Biochemist: The target is a bacterial sulfurtransferase: MRLRYWLLVALSCWTLSLSADELGLTPAETAALLQQQGEQMLFVDVRDPVEIMFVGTPLGIDANIPFMTVDRHDFDADNNRFRLHQNPEFAAQVAAALEAKGLDSDALVVTMCRSGSERGEPSARYLLEQGFSNVRFVIKGFQGDARKDGPQQGLRTLNGWQNEGQPWQPRIDPQTIYRP

The starting binder is: QDEDEDEEFYELLIQLAQAVNAGDKAAIRAILKEVDDAGFPNMKFYRQLFEDYIQNGDQELFRQKSGNFFFPD

Folding the sequences together gives this model.
Amino acid sequence: MRLRYWLLVALSCWTLSLSADELGLTPAETAALLQQQGEQMLFVDVRDPVEIMFVGTPLGIDANIPFMTVDRHDFDADNNRFRLHQNPEFAAQVAAALEAKGLDSDALVVTMCRSGSERGEPSARYLLEQGFSNVRFVIKGFQGDARKDGPQQGLRTLNGWQNEGQPWQPRIDPQTIYRP
Amino acid sequence: QDEDEDEEFYELLIQLAQAVNAGDKAAIRAILKEVDDAGFPNMKFYRQLFEDYIQNGDQELFRQKSGNFFFPD
């Protein structure tokens, strides 16, 4: 009995590490899930709506619900960008989008940002902490990694939804765009 | 830096992005002049993005570069 409990605890710790690695979905895996079970899941673009205006959006999102929003009153001159802060309504807005589809917090939610690292994975982990039981994020997001050097330095031409050939459009979608 | 000036600059950047989406190079030039007349000191960084579009008309290149202005990864 005690040895079995110790092994279960060790397995739980090991699976928690693997669960962190398992939160990611490739763009192709996400697109396949949308085709197979799109009515039973929520695909959320967690980027700022102004970002979508500049760069476009994947086809098949259910909602644009930003994890962080631009503060138009606070320009950071040192970094040449407006500061961002977390959307305090994020979890409630995801719950409302699920409810509008007749789904609950046990349904699959997939979040996507620009490259997966600063908003995609963190928004998925945040939703898990808030009691959503089945949350994933898109590996490398919409635009993917920027090239580090060479003549295309700073261009996002390597990976992510666009570069991996998944369907997208260059304009906002009036039906899904975030309206604060 | 004044919060009202930051909001004014933000709105001009949005108008510039909308003009790129419309392919309206004349509007881009007019708005860039308005930005210059207002004296926003960090516009030099953003200006090159819009000037490149005026010269090349490449909306896809604009979309690839512009995310770097506002947004984290």
């Amino acid at each position: 009995m005690r040895l079995r409990y110790w092994l279960l605890v060790a397995l739980s710790c090991w699976t928690l590490s693997l669960s962190a690695d398992e939160l990611g979905l490739t763009p192709a895996e996400t697109a396949a899930l949308l085709q197979q079970q799109g009515e039973q899941m929520l695909f959320v673009d967690v980027r700022d709506p102004v970002e979508i205006m500049f760069v476009g959006t994947p086809l098949g999102i259910d909602a644009n619900i930003p994890f962080m929003t631009v503060d138009r009153h606070d320009f950071d001159a040192d970094n040449n960008r407006f500061r961002l802060h977390q959307n305090p309504e994020f979890a409630a807005q995801v719950a409302a989008a699920l409810e509008a589809k007749g789904l609950d917090s046990d349904a699959l939610v997939v979040t996507m940002c620009r490259s997966g690292s600063e908003r995609g994975e963190p928004s998925a982990r945040y939703l898990l902490e808030q009691g959503f039981s089945n949350v994933r994020f898109v590996i490398k997001g919409f635009q993917g990694d920027a090239r580090k050097d060479g003549p295309q330095q700073g261009l996002r031409t390597l990976n992510g939804w666009q570069n991996e050939g998944q369907p997208w459009q260059p304009r906002i979608d009036p039906q899904t765009i975030y309206r604060p | 830096q004044d919060e009202d000036e930051d909001e004014e600059f933000y709105e001009l950047l949005i108008q510039l992005a909308q003009a790129v989406n419309a392919g309206d190079k004349a509007a881009i030039r007019a708005i860039l002049k308005e930005v210059d007349d207002a004296g926003f000191p960090n516009m030099k960084f953003y200006r090159q993005l819009f000037e490149d579009y005026i010269q090349n008309g490449d909306q896809e290149l604009f979309r690839q570069k512009s995310g770097n202005f506002f947004f984290p990864d």

Structural biologist: Nothing here has been made or assayed, so every structure and every effect on binding is a prediction.

Biochemist: The first step changes the binder's D to E at position 6, E to L at position 11 and R to H at position 63. What happens?

Structural biologist: It underperforms in silico, so the starting design remains the template, our best so far. In helix 4, R63 lies against the target's V55 and P170, and its backbone hydrogen-bonds to Q143. The shorter H63 contacts F54 and V55 instead. In helix 1, E6 loses the hydrogen bond to the target's F75 backbone, while position 11 only grazes the target either way. No single mutation can be blamed.

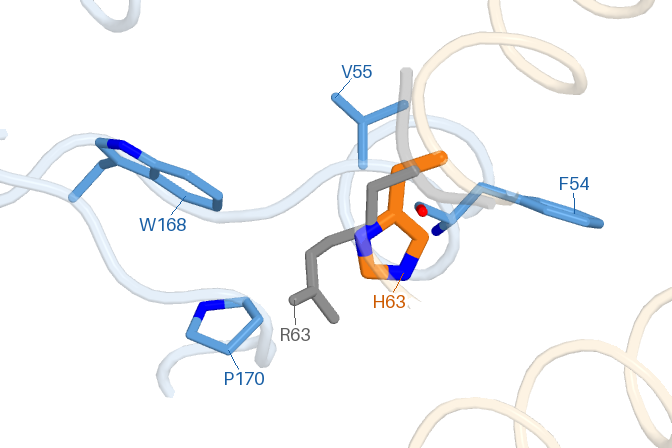
R to H at position 63 near target F54, V55, W168 and P170, with the old side chain gray, the new one orange and the target blue. Throughout, dashed lines are the polar contacts of just the one model drawn; the description keeps to bonds found in a majority of the models.

Biochemist: Next come E to R at position 7, N to V at position 68 and D to S at position 73.

Structural biologist: These are predicted to destabilize the complex and are dropped. The variant has no reliable placement, so I can only describe the old contacts. Binder E7 touches target R72 and H73, N68 bonds through its backbone to target R81, and D73 forms salt bridges with target R114 and R156, which serine cannot do.

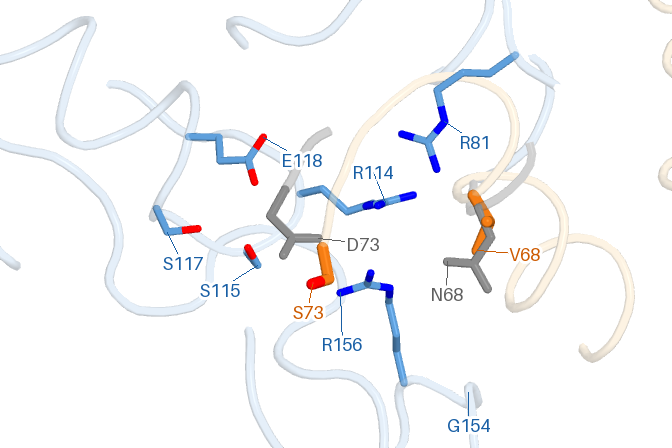
D to S at position 73 and N to V at position 68, overlaid on the earlier pose near target R81, R114, S115 and R156.

Biochemist: What about L to K at position 13 alone?

Structural biologist: It underperforms badly in silico, with no dependable pose, and L13 stays. That helix 1 leucine only brushes the target's F54 and F82. I infer that a charge is costly in such greasy surroundings, or that it disturbs the binder's own packing.

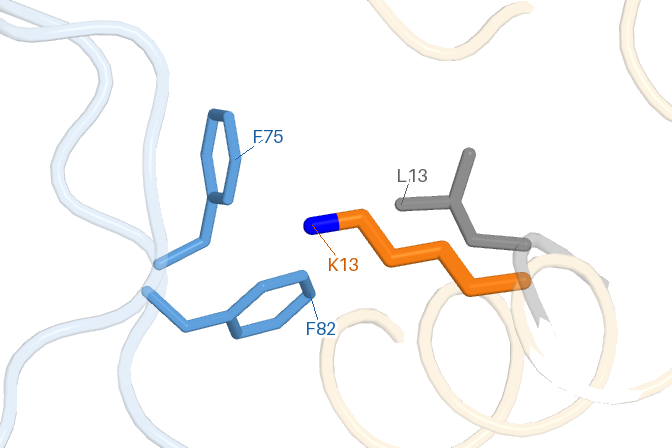
L to K at position 13, overlaid on the earlier pose near target F75 and F82.

Biochemist: And L to A at position 13?

Structural biologist: Alanine is predicted to destabilize the complex too, though less severely, and is discarded. It grazes target V50 and F54, while binder E3 and D6 come away from target H73. Leucine's nonpolar bulk may help seat the helix, which would fit both substitutions.

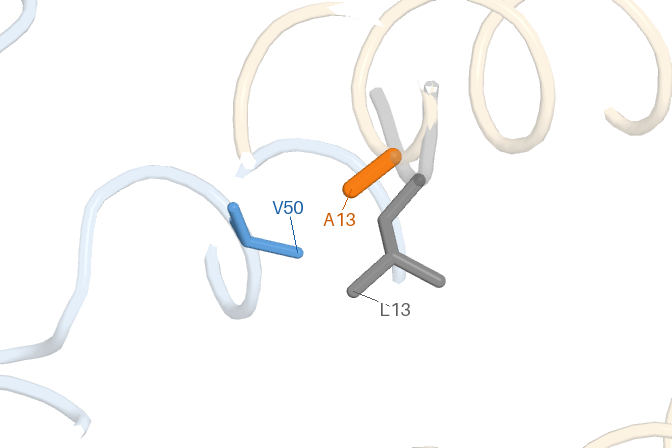
L to A at position 13 near target V50, with the old binder overlaid on the new pose.

Biochemist: Now take E to W at position 7, F to L at position 71 and D to K at position 73.

Structural biologist: The predicted destabilization is large, no trustworthy pose emerges, and the template stands. In the binder's tail, F71 normally rests on target D48, V50, E51 and V70. Leucine may fill that space poorly, and K73 could be repelled by target R114 and R156, but these effects cannot be separated from that of W7.

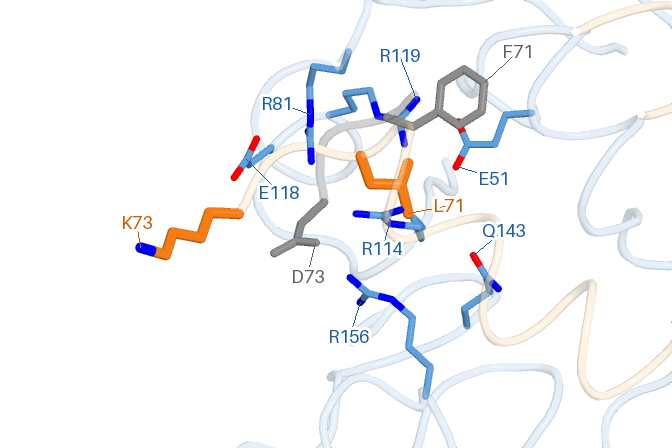
D to K at position 73 and F to L at position 71, overlaid on the earlier pose near target E51, R114, E118 and R156.

Biochemist: How does P to K at position 72 fare?

Structural biologist: Predicted stability is about unchanged, so proline stays. It sits against target L84, E118 and R119, with backbone hydrogen bonds to R114 and R119. K72 bonds through its backbone to R156 instead. Binder F71 loses packing, but F70 picks up target V50 and E51, suggesting that the tail can rearrange to compensate.

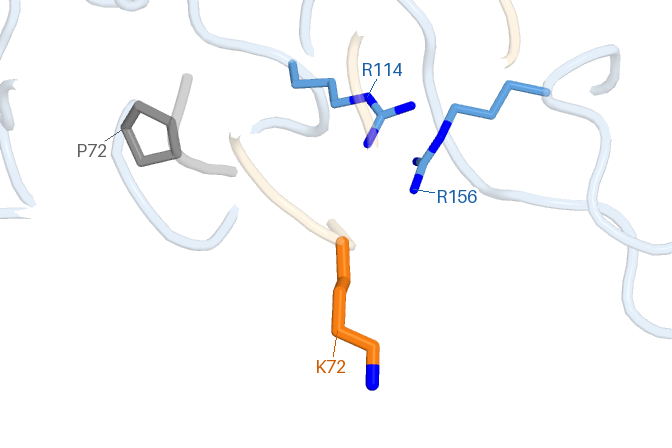
P to K at position 72 near target R114 and R156, with the old binder overlaid on the new pose.

Biochemist: Then Q to N at position 1, A to S at position 17 and F to Y at position 69?

Structural biologist: This variant matches the template in silico and is not adopted. Binder A17 contacts target F54, whereas S17 only skims M53. Positions 1 and 69 are marginal before and after, so there may be little to lose.

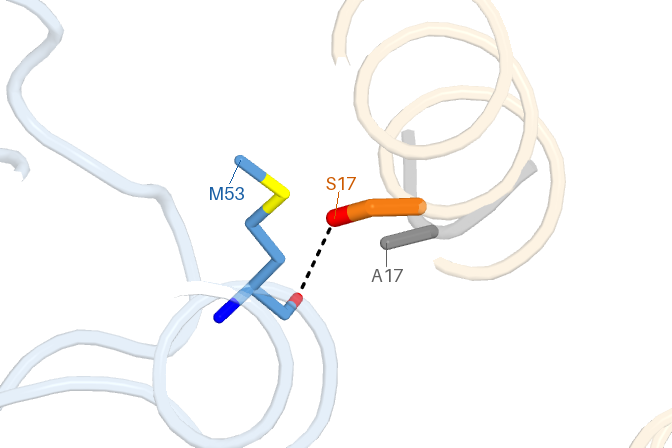
A to S at position 17 near target M53, with the old binder overlaid on the new pose.

Biochemist: Suppose we combine D to R at position 6, F to Q at position 45 and P to E at position 72.

Structural biologist: That underperforms in silico and is set aside. Binder R6 gives up target H73 and F75 and only grazes R72, a like charge. Q45 keeps the contact with target N80. E72 moves to target R81, and binder D73 loses its salt bridge to R114. Either end of the binder could be responsible.

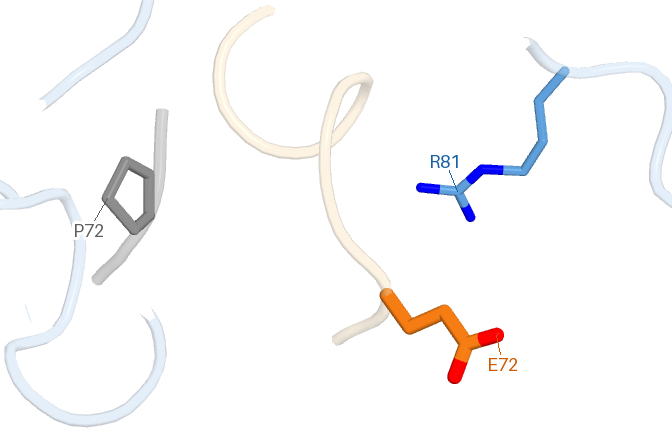
P to E at position 72 near target R81, with the old binder overlaid on the new pose.

Biochemist: What follows from Y to V at position 10, Y to F at position 46 and F to D at position 69?

Structural biologist: The complex is predicted to be destabilized, so none is kept. The ring of binder Y10 spans target V50, V70, R72 and F82, while the small valine scarcely reaches M53. F46 loses the hydrogen bond to the target's N80 backbone and shifts from F75 to V50 and F54. D69 stays peripheral. Lost aromatic packing is a plausible cause, though not an isolated one.

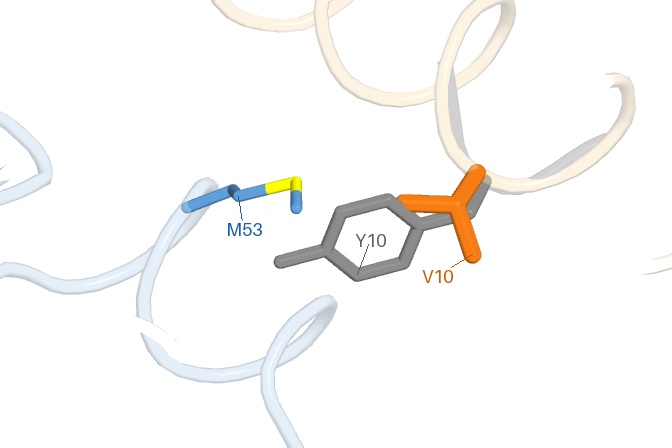
Y to V at position 10 near target M53, with the old binder overlaid on the new pose.

Biochemist: And R to D at position 63 by itself?

Structural biologist: Aspartate underperforms in silico and gives no convincing pose, so arginine remains. Its long aliphatic stem can lie along target V55 and P170. A short, charged side chain probably cannot, and the earlier histidine also misses P170.

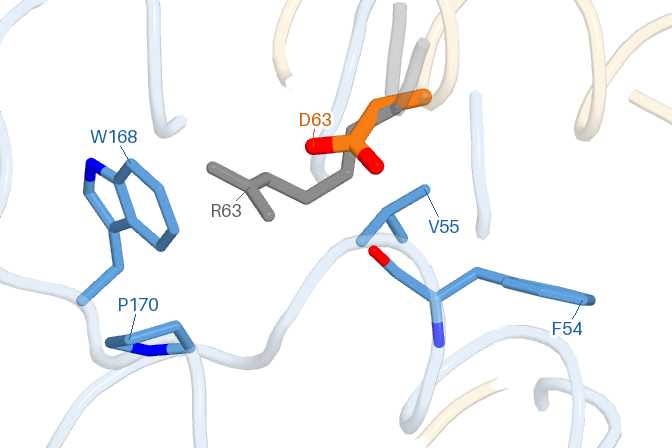
R to D at position 63 near target F54, V55, W168 and P170.

Biochemist: Consider F to I at position 45, Y to K at position 46 and F to H at position 69.

Structural biologist: There is little predicted change, and the template is retained. In helix 3, I45 leaves target N80, and K46 rests against N80 but loses F75 and the hydrogen bond. H69 remains marginal. In this pose those aromatic rings seem replaceable.

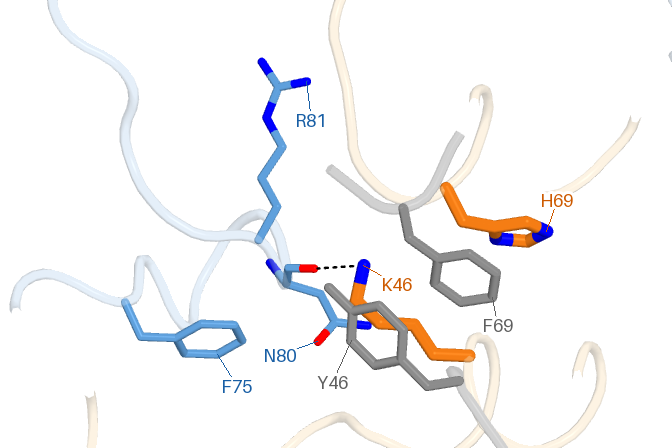
Y to K at position 46 and F to H at position 69 near target F75, N80 and R81.

Biochemist: What about D to E at position 6, A to E at position 17 and Q to L at position 18?

Structural biologist: They are predicted to destabilize the complex greatly and are dropped. No reliable pose results. The template's D6 contacts target H73 and F75, A17 meets F54, and Q18 meets M53. A glutamate pressed against F54 is a reasonable suspect, but E6 also appears in another variant that underperforms.

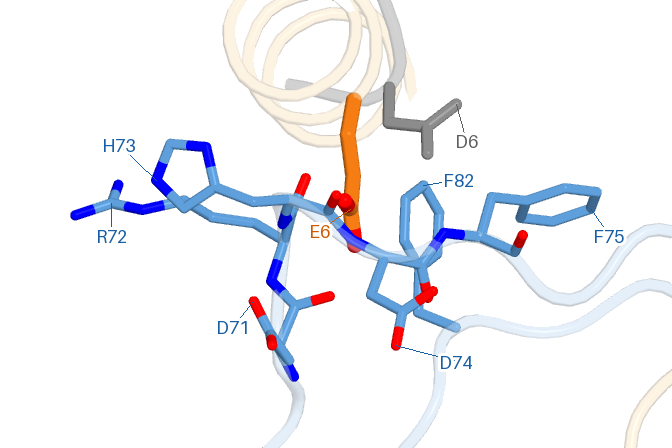
D to E at position 6, overlaid on the earlier pose near target R72, H73 and F75.

Biochemist: Next are L to E at position 61, N to D at position 68 and P to G at position 72.

Structural biologist: In silico it is about a tie, leaving the template in place. Binder E61 loses target L155, and G72 lacks proline's packing, though its backbone still bonds to R114. D68 gains salt bridges with target R114 and R156, which may offset the losses.

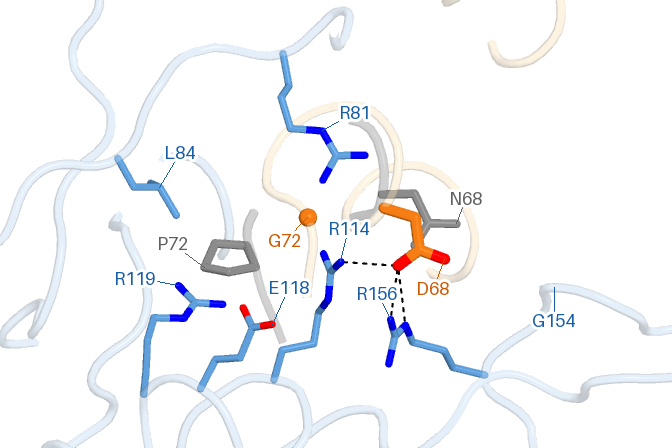
P to G at position 72 and N to D at position 68 near target L84, R114, R119 and R156.

Biochemist: And just D to N at position 73?

Structural biologist: It is predicted to be roughly neutral and is not carried forward. Asparagine gives up the salt bridges to target R114 and R156, but turns a likely repulsion from target E118 into a hydrogen bond. Binder N68 also gains a bond to R114. The terminal negative side chain therefore looks optional.

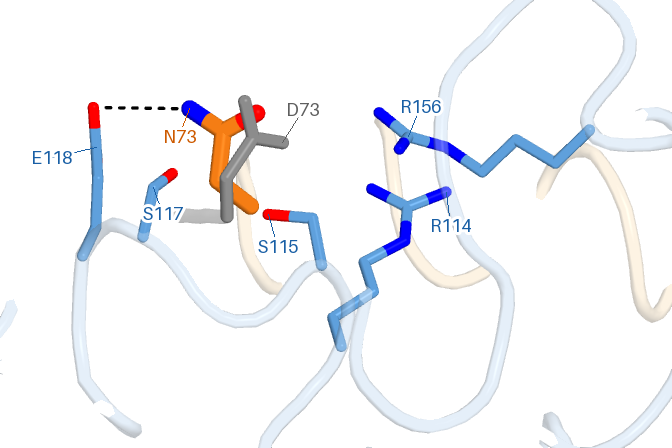
D to N at position 73 near target R114, S115, E118 and R156.

Biochemist: How about E to T at position 3, E to D at position 7 and L to R at position 13?

Structural biologist: This set underperforms by a wide margin in silico, lacks a credible pose and is discarded. The template's E3 and E7 both touch target H73. Arginine at 13 echoes the lysine result, so charge there might suffice to explain it, although the other mutations may contribute.

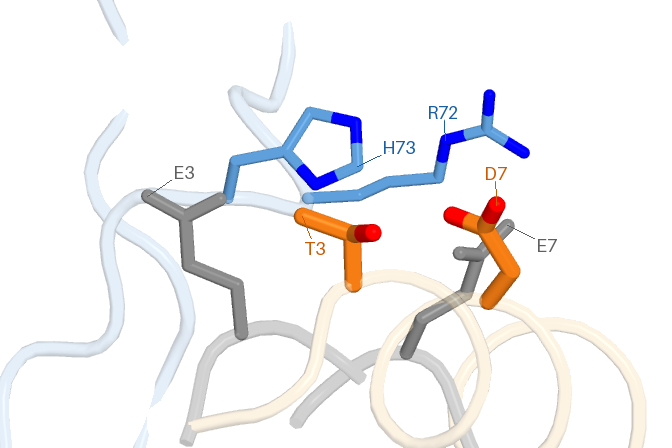
E to D at position 7 and E to T at position 3 near target R72 and H73.

Biochemist: Now E to K at position 7, A to V at position 17 and Q to N at position 64.

Structural biologist: Together they are predicted to stabilize the complex, and this becomes the template. Binder V17 covers target M53 as well as F54, a natural fit for a larger nonpolar group. Where Q64 only skims the target, N64 rests on R156 and hydrogen-bonds to its backbone, while its own backbone bonds to Q143. K7 keeps the backbone hydrogen bond to target R72. The credit cannot be divided among them.

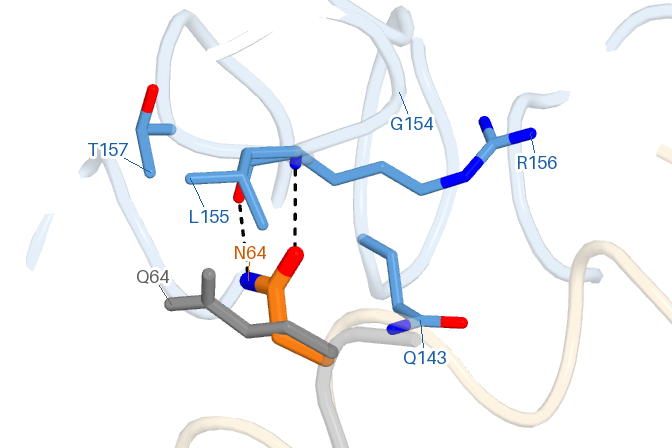
Q to N at position 64 near target Q143, L155, R156 and T157.

Biochemist: On that template, what does E to P at position 3 do?

Structural biologist: It outperforms the template by a large margin in silico and is kept. P3 has no stable target contact, whereas E3 touches H73. Binder E5 and D6 now form salt bridges with target R72, and D6 trades its F75 contacts and H73 packing for a hydrogen bond to H73. Proline often suits the start of a helix, so I infer that it helps reposition these acidic residues.

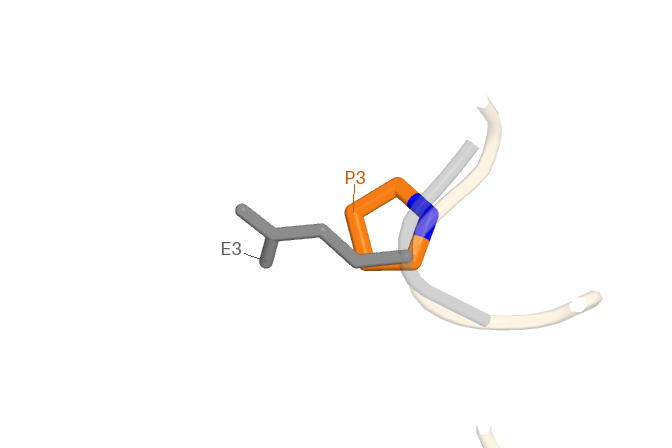
E to P at position 3, with the old binder overlaid on the new pose and no target residue near enough to draw.

Biochemist: Which design is best overall?

Structural biologist: This last one, carrying P3, K7, V17 and N64, which far outperforms the start in silico and has a confidently modelled interface: QDPDEDKEFYELLIQLVQAVNAGDKAAIRAILKEVDDAGFPNMKFYRQLFEDYIQNGDQELFRNKSGNFFFPD

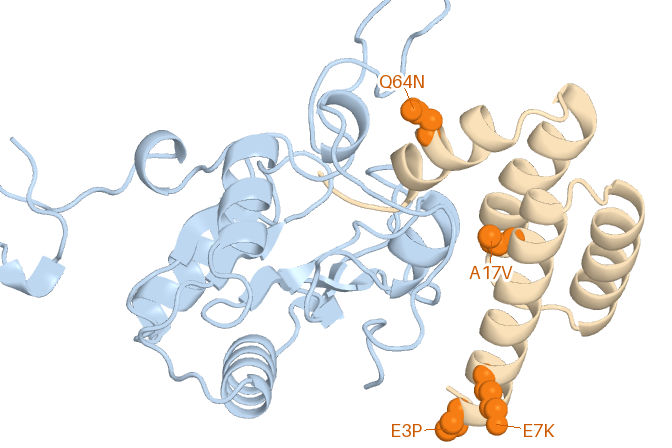
The final complex, with the target pale blue, the binder pale orange and side chains that differ from the start as orange spheres.

Biochemist: So what does this target want from a binder?

Structural biologist: The predictions favor nonpolar cover for the target's V50, M53, F54 and F82, supplied by binder Y10, L13, I14, V17, F70 and F71. In the final pose, aromatic residues at 45, 46 and 69 join in, although the earlier pose tolerates their replacement. They also favor acidic residues at 5 and 6 facing target R72, preceded by proline at 3. Helix 4 suits a long side chain at 63 against target V55 and P170, and a small hydrogen-bonding one at 64 beside R156. Binder positions 72 and 73 contact the target's loop around R114 but allow some variation.

The clearest things to avoid are lysine or alanine at 13 and aspartate at 63. Charge at 17 and smaller side chains at 10 or 71 also look unfavorable, though that evidence comes only from combined mutations.